# Side-chain swaps in an antibody Fv against an Emticicia monooxygenase

The surface covered by the binder spans strands, helices and a proline-containing loop of an antibiotic biosynthesis monooxygenase from Emticicia. It mixes nonpolar side chains with charged ones. The binder is an antibody Fv, and its residues are labelled VH or VL and numbered sequentially along each chain. Residues without a chain label belong to the target.

Target sequence, possibly a single domain: MKIFLLLTGLLCFQQLAFSQNKVLEIVTIEIKEGTNKDFEDAITKAKAVISKAKGFISYEAKHCIEQENKYVFLIYWESVEAHMKGFRESDLYKEYRSFLAPFFKTPPVVQHFN

Starting design: VH: QVQLVQSGAEVKKPGSSVKVSCKASGYIFASNVYHWVRQAPGQGLEWIGYIQSYFDFIEYNQKFKDKATITADESTNTAYMELSSLRSEDTAVYYCARQFQAIDYWGQGTLVTVSS VL: DIQMTQSPSTLSASVGDRVTITCSASSSVKDLHWYQQKPGKAPKLLIYTTSNRASGVPARFSGSGSGTEFTLTISSLQPDDFATYYCHQDDEIPLTFGQGTKVEVK

In silico complex, binder last:
Amino acid sequence: MKIFLLLTGLLCFQQLAFSQNKVLEIVTIEIKEGTNKDFEDAITKAKAVISKAKGFISYEAKHCIEQENKYVFLIYWESVEAHMKGFRESDLYKEYRSFLAPFFKTPPVVQHFN
Amino acid sequence: QVQLVQSGAEVKKPGSSVKVSCKASGYIFASNVYHWVRQAPGQGLEWIGYIQSYFDFIEYNQKFKDKATITADESTNTAYMELSSLRSEDTAVYYCARQFQAIDYWGQGTLVTVSS
Amino acid sequence: DIQMTQSPSTLSASVGDRVTITCSASSSVKDLHWYQQKPGKAPKLLIYTTSNRASGVPARFSGSGSGTEFTLTISSLQPDDFATYYCHQDDEIPLTFGQGTKVEVK
Repeated sequence: MKIFLLLTGLLCFQQLAFSQNKVLEIVTIEIKEGTNKDFEDAITKAKAVISKAKGFISYEAKHCIEQENKYVFLIYWESVEAHMKGFRESDLYKEYRSFLAPFFKTPPVVQHFN
Repeated sequence: QVQLVQSGAEVKKPGSSVKVSCKASGYIFASNVYHWVRQAPGQGLEWIGYIQSYFDFIEYNQKFKDKATITADESTNTAYMELSSLRSEDTAVYYCARQFQAIDYWGQGTLVTVSS
Repeated sequence: DIQMTQSPSTLSASVGDRVTITCSASSSVKDLHWYQQKPGKAPKLLIYTTSNRASGVPARFSGSGSGTEFTLTISSLQPDDFATYYCHQDDEIPLTFGQGTKVEVK
């Protein structure tokens, strides 16, 4: 149900009509137990940093209802190159990572969609 | 498809070091997790550690924390493991392996032989 | 550390036999993975997340279990199945493998 609803929402007509060459980055994150509030504060700081990146479009963070320590980021980029070369090779990326990485229990799953 | 190609076999003297490379295909290198696993002759599999360079997330088996150094170079899509202060007990096949959701692709293995 | 203990360590079997390998974890794990390894070759993913067959793995392989007790079953052993099998947990650092179960010709 929850995964099916997410996929349905991502395929909405409005998004497809206006989202030429956009790349969706989905980051699935499991955090260390008991760190939710601090992690959510870190997300706010990380969002401010990533929003300065060239080719950044939008950012959403969602908390999984069924799994307390699971989060997903939905990040739109103008291209894979803007994300993987532009942002990730920048000082902005180092700052962005520094806010988030201390909370990870396991390596996040990172996927790209077009 | 995903391919993991490791550097060739090494013969080393005790006390020396070795750096094993693991070249992966594609720009998705940074988002994948690369594991190092060893297998001594006639023995089972022993996990050494992993790296995901996307977040510079590195973890080691405590047993290997002072033995192995795991790094990655995104510009060449290559993971590395350096073993220091080699002893005869370090003789093994060393595998790199990719995890996206589970470990699903393995390199061909690199035999490191430590003998005087 | 979560220790993984496989039983049996060695198993002699004939083509057509039903083979069951068990893996016991020293503490509860969310899921378990199974690998097949043939001499001189890298391990190959067989079963992930307890019960899902990896791509290209024949239907005769199945996995089950939960908590601390897991099984790999080969319903009708084939010549290609003589190999060593390892269970693997990735729930806690250090990640660990079972000691292996060698399935060999009777």

All structures and outcomes here are computed predictions of the interface, and none is measured.

## VH Y27F and VH F55L

If VH Y27F and F55L are tested together, they are expected to come out behind the starting design. VH position 27, in CDR-H1, has no lasting contact with either side chain. In CDR-H2, VH Phe55 lies against Val27, Phe104 and Pro108. Leucine keeps Phe104 but trades the other partners for Tyr93, Tyr96 and Arg97, while VH Tyr54 loses its hydrogen bond to His83. The smaller side chain may fill the original site less well, although the paired swap leaves the cause open.

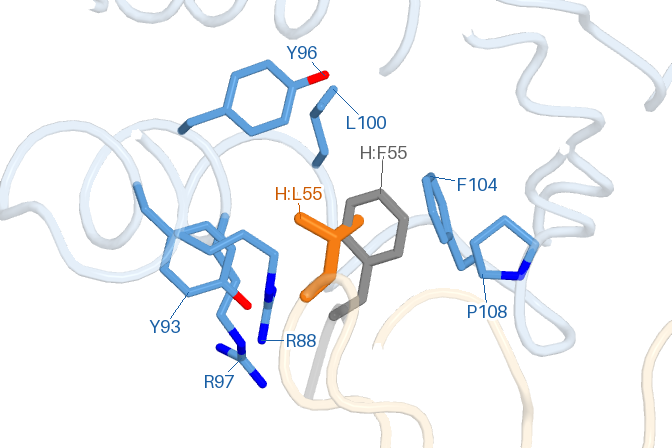
VH F55L is shown with Tyr93, Tyr96, Arg97, Phe104 and Pro108, with the old side chain gray, the new one orange and target residues blue. In every panel, a dashed line is a polar contact in that particular model; a bond that most other predictions lack is treated as absent in the text.

## VH D56E and VH F100L

With VH D56E and F100L in place, the target is predicted to be engaged about as well as by the starting design. The longer VH Glu56 keeps the aspartate's contact with Arg97 and adds a salt bridge to it. In CDR-H3, leucine gives up the contacts of VH Phe100 with Val109 and Gln111. A gain and a loss may cancel, or both may be small. Neither swap is kept.

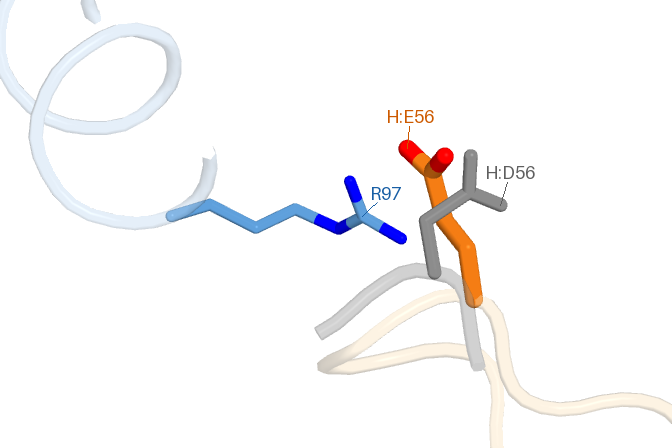
VH D56E is shown with Arg97.

## VH Y54N

With VH Y54N, the binder is predicted to grip the target less well. VH Tyr54 hydrogen-bonds to Glu25 and His83 and rests against His83, Arg88 and Val110. Asparagine still reaches Arg88 and keeps a backbone hydrogen bond to Tyr93, but loses Glu25, His83 and Val110. This site appears to suit a large ring with a polar tip, so the tyrosine stays.

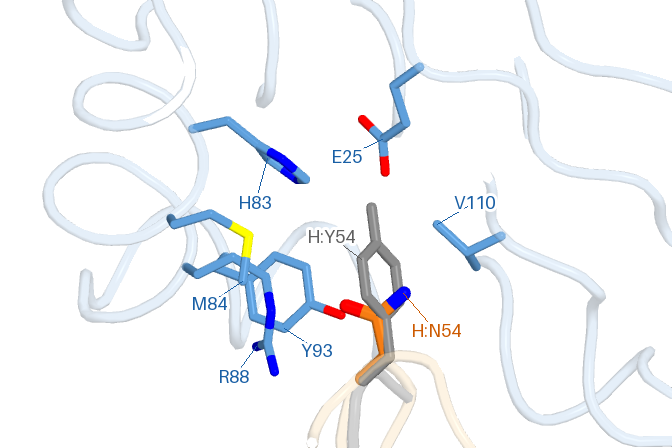
VH Y54N is shown with Glu25, His83, Arg88, Tyr93 and Val110.

## VH S53R

From what the model says, VH S53R likely has little effect on binding. This CDR-H2 position hydrogen-bonds to Arg88 through its backbone, which arginine does as well as serine. The new side chain finds no partner, and a salt bridge appearing between VL Asp91 and Lys105 brings no net gain. The serine is retained.

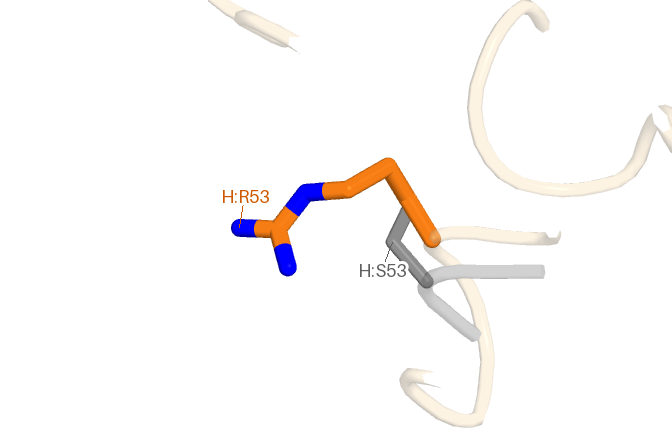
VH S53R is shown with no target residue near enough to draw.

## VH S31R

As for VH S31R, the binder ends up with better predicted binding. VH Ser31, in CDR-H1, touches only Val110. Arginine extends along that strand to Gln111 and His112 and hydrogen-bonds to the latter. Nearby, VH Tyr54 gains contact with Met84 and Tyr93 but loses its hydrogen bond to Glu25. The longer side chain probably covers surface that serine leaves open, and this becomes the best design so far.

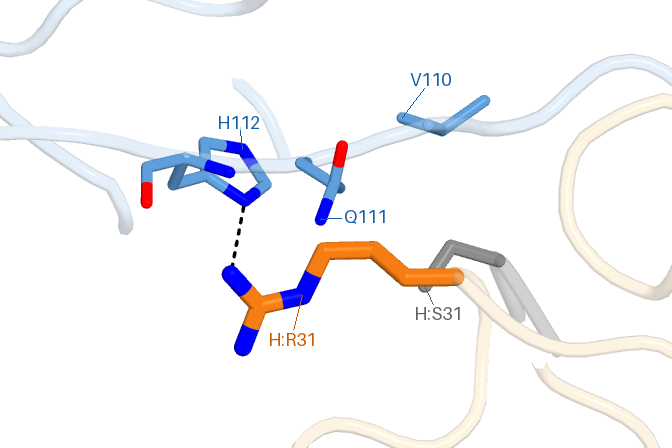
VH S31R is shown with Val110, Gln111 and His112.

## VH F57I

If VH F57I is tested, it is expected to fall far behind the best design so far. VH Phe57, in CDR-H2, spreads across Phe104, Thr106 and Pro107 in the target's loop, whereas isoleucine reaches only Pro107. VH Gln52 also loses contact with Pro108. Isoleucine branches close to the backbone and probably cannot span the loop, so being nonpolar is not enough here.

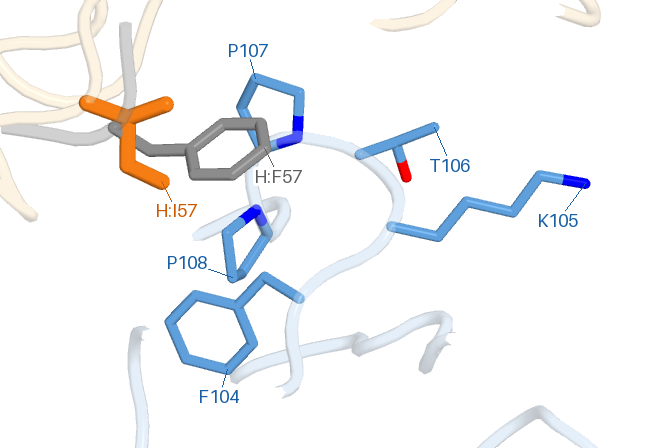
VH F57I is shown with the loop from Phe104 to Pro108.

## VH Y54R and VH F55M

With VH Y54R and F55M in place, the target is predicted to be engaged far less well than by the best design so far. The model cannot place this binder reliably, so its contacts are unknown. The swaps remove neighboring rings that together cover His83, Met84, Tyr93, Val27, Phe104, Pro108 and Val110. Flexible side chains, one of them charged, may be poor substitutes on this largely nonpolar surface, but their effects cannot be separated.

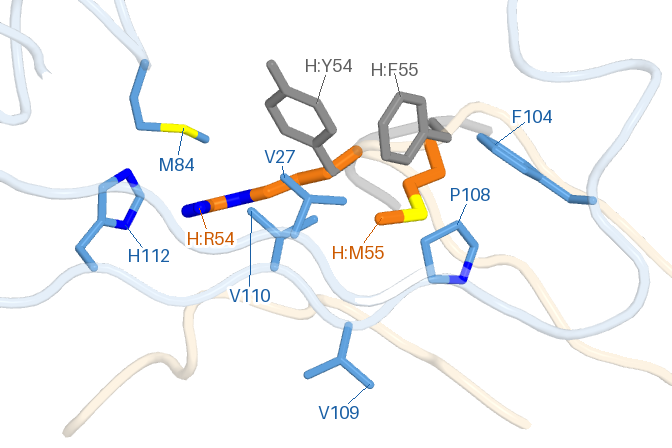
VH Y54R and F55M are laid onto the earlier design's pose, with Val27, Met84, Phe104, Pro108 and Val110.

## VH Y50N and VH F57L

With VH Y50N and F57L, the binder is predicted to grip the target far less well. Again, no trustworthy arrangement of the complex emerges. VH Tyr50 and VH Phe57, both in CDR-H2, each lie against Pro107, and aromatic faces generally pair well with proline rings. Removing both may leave the loop poorly supported, although this design cannot assign the loss to either swap.

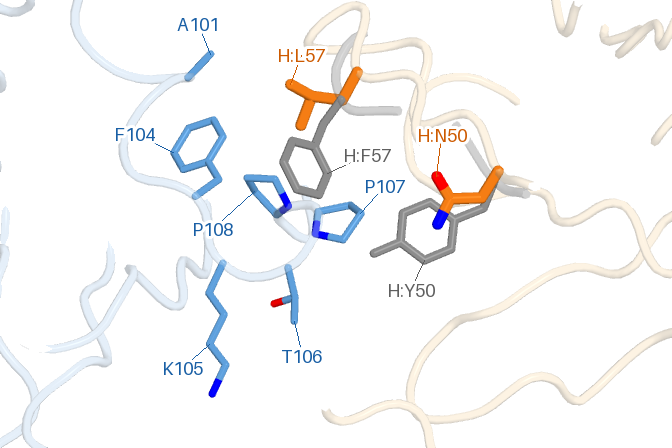
VH Y50N and F57L are shown with Phe104, Thr106, Pro107 and Pro108.

## VH D56E and VH F57Y

From what the model says, VH D56E with F57Y likely diminishes binding greatly. In the best design so far, VH Asp56 forms a salt bridge with Arg88 and a backbone hydrogen bond to Arg97, while VH Phe57 covers the loop. The variant's placement is too uncertain to give contacts. The added hydroxyl may fit poorly against the loop, or the longer acid may disturb the pairing with Arg88, but neither idea is tested separately.

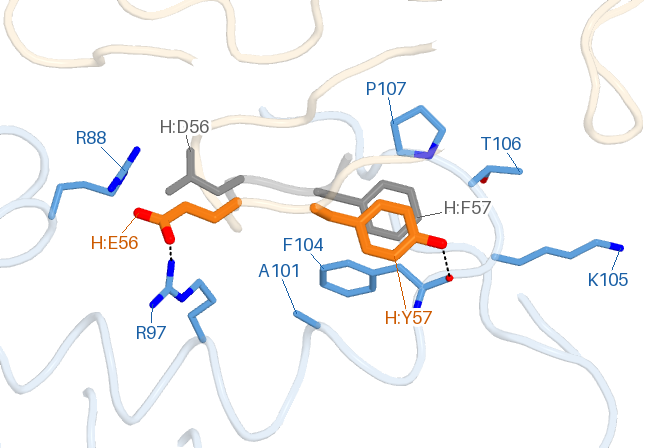
VH D56E and F57Y are shown with Arg88, Arg97, Phe104, Thr106 and Pro107.

## VH R31F

As for VH R31F, the binder ends up with stronger predicted binding. Phenylalanine keeps the arginine's contacts with Val110, Gln111 and His112 and adds His83 and Met84, bridging strand and helix. The hydrogen bond to His112 is lost, as is the salt bridge between VH Asp56 and Arg88. Across serine, arginine and phenylalanine, the benefit seems to follow the surface covered, with no need for a charge. This is now the best design so far.

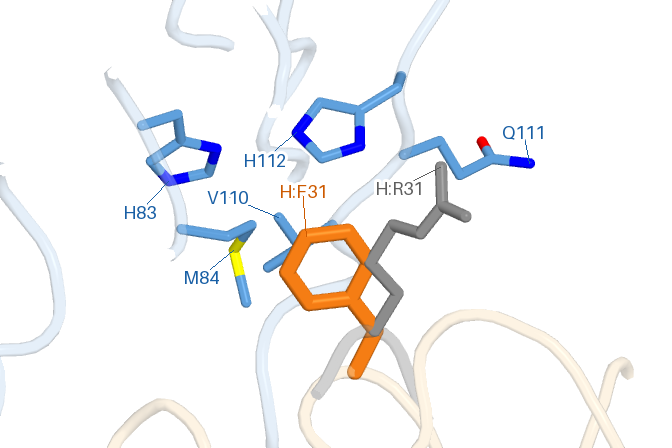
VH R31F is shown with His83, Met84, Val110, Gln111 and His112.

## VH D56E and VH F57L

If VH D56E and F57L are tested together, they are expected to come out ahead of the best design so far. VH Glu56 keeps the backbone hydrogen bond to Arg97 and adds side-chain contact and a salt bridge with it. VH Leu57 gives up Thr106 but, unlike isoleucine, holds both Phe104 and Pro107.

Neither swap can take sole credit, and both are carried forward. Each also appears in a design that fares far worse, which casts suspicion on their partners there, VH F57Y and VH Y50N. That inference is tentative, because VH position 31 has changed as well.

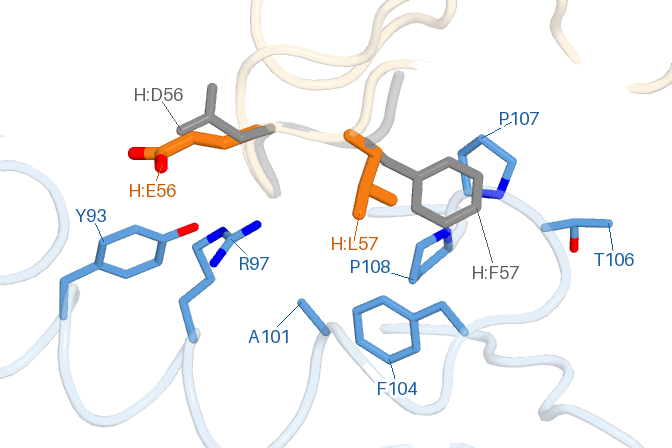
VH D56E and F57L are shown with Arg97, Phe104, Thr106 and Pro107.

## VL I93L

With VL I93L in place, the target is predicted to be engaged about as well as by the best design so far. Neither side chain at this CDR-L3 position makes a persistent contact. Elsewhere, VL Glu92 gains a salt bridge with Lys105 and VH Phe31 loses Gln111, with no net effect. The swap is not kept.

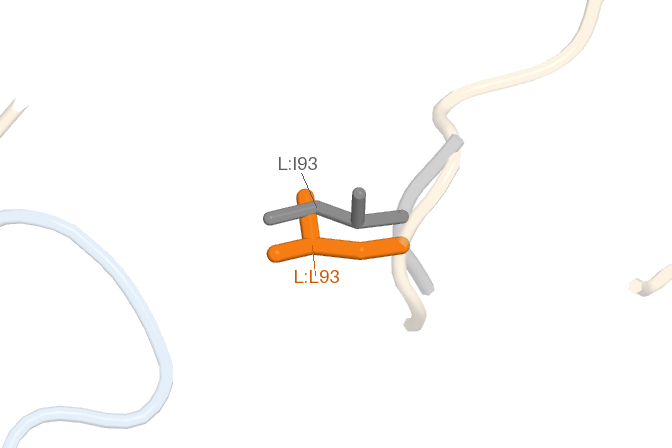
VL I93L is shown with no target residue within drawing range.

## VL A54F

With VL A54F, the binder's predicted grip is about the same. This CDR-L2 position stays clear of the target as either alanine or phenylalanine. The added ring presumably has no target surface to cover, and the alanine stays.

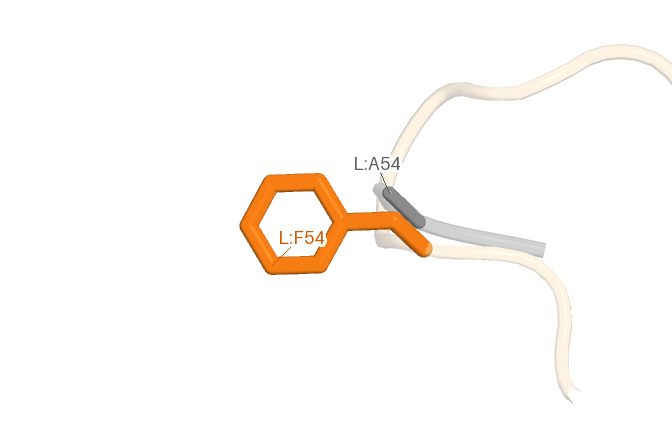
VL A54F is shown without target residues, none being close by.

## VH I28M and VH L57I

From what the model says, VH I28M with L57I likely diminishes binding. VH position 28, in CDR-H1, only grazes His112 with either side chain. Isoleucine at VH position 57 again keeps Pro107 and loses Phe104. VH Phe31 also loses Gln111, and VH Tyr54 loses Met84 and its backbone hydrogen bond to Arg88. Given the earlier result with VH F57I alone, the isoleucine is the likelier cause.

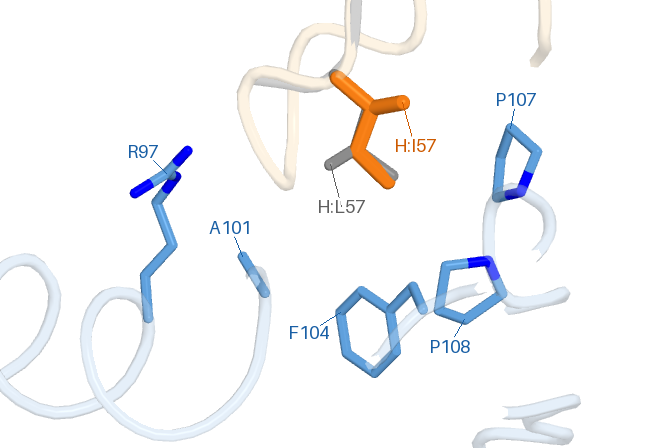
VH L57I is shown with Arg97, Phe104, Pro107 and Pro108.

## VH Q101H

As for VH Q101H, predicted binding ends up much as before. Glutamine at this CDR-H3 position has no stable partner, while histidine rests against Val109. The added contact may be too peripheral to matter, and the swap is not carried forward.

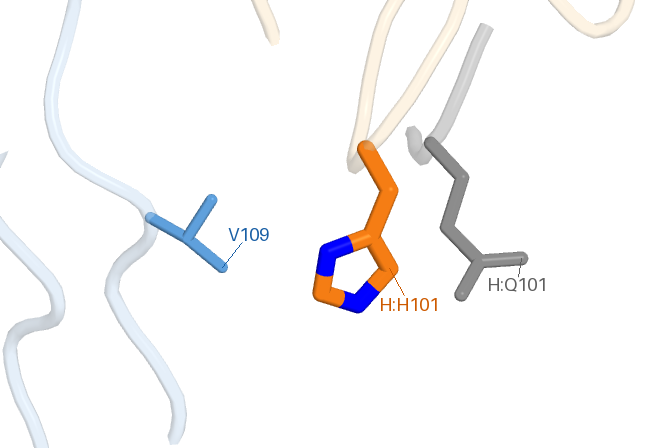
VH Q101H is shown with Val109.

## VH S53L

If VH S53L is tested, it is expected to land far behind the best design so far. The backbone hydrogen bond to Arg88 disappears, and leucine only brushes Arg88 and Tyr93. VH Phe31 loses Gln111, VH Gln52 loses its nonpolar contact with Pro107, and VH Tyr54 loses Met84. Arginine is tolerated here in the starting design, so size alone is an unlikely explanation. The branched, nonpolar side chain may instead shift CDR-H2 enough to loosen several neighbors.

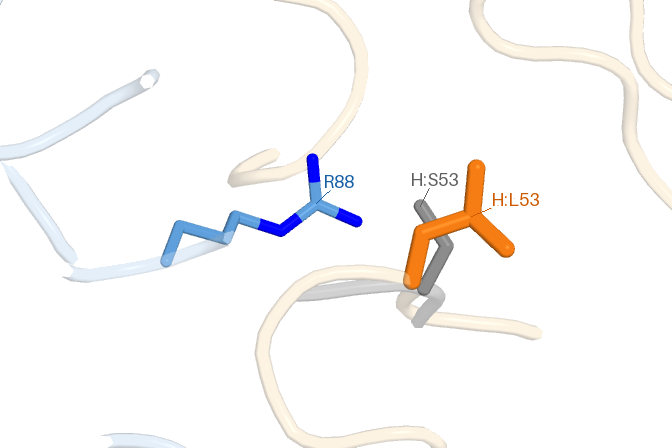
VH S53L is shown with Arg88.

## The final design

The best design overall carries VH S31F, D56E and F57L. Its predicted binding is far better than that of the starting design, and the model places its interface with confidence.

Final design: VH: QVQLVQSGAEVKKPGSSVKVSCKASGYIFAFNVYHWVRQAPGQGLEWIGYIQSYFELIEYNQKFKDKATITADESTNTAYMELSSLRSEDTAVYYCARQFQAIDYWGQGTLVTVSS VL: DIQMTQSPSTLSASVGDRVTITCSASSSVKDLHWYQQKPGKAPKLLIYTTSNRASGVPARFSGSGSGTEFTLTISSLQPDDFATYYCHQDDEIPLTFGQGTKVEVK

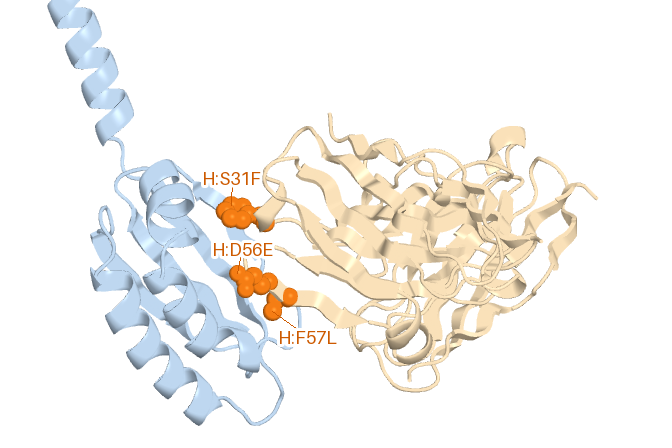
The whole final complex is shown with the target pale blue, the binder pale orange and the side chains that differ from the start as orange spheres.

## What this target wants from a binder

The predictions favor an interface carried by CDR-H2 and VH position 31. At position 31 they prefer a large side chain, with phenylalanine the best tried, spanning His83, Met84 and the strand from Val110 to His112. VH position 54 suits tyrosine, which combines broad contact with hydrogen bonds to Glu25 and His83. VH position 57 appears to need a nonpolar side chain reaching both Phe104 and Pro107, as phenylalanine and leucine do.

Evidence from paired swaps also favors keeping VH Phe55 against Val27, Phe104 and Pro108, and VH Tyr50 against Pro107. Glutamate at VH position 56 pairs with Arg97, although its benefit is seen only together with VH Leu57. VH position 53 should preserve the backbone hydrogen bond to Arg88.

The predictions disfavor isoleucine at VH position 57, leucine at VH position 53, asparagine at VH position 54, and the removal of aromatic rings from CDR-H2 in pairs. The swaps tried in VL and at VH position 101 bring no predicted gain.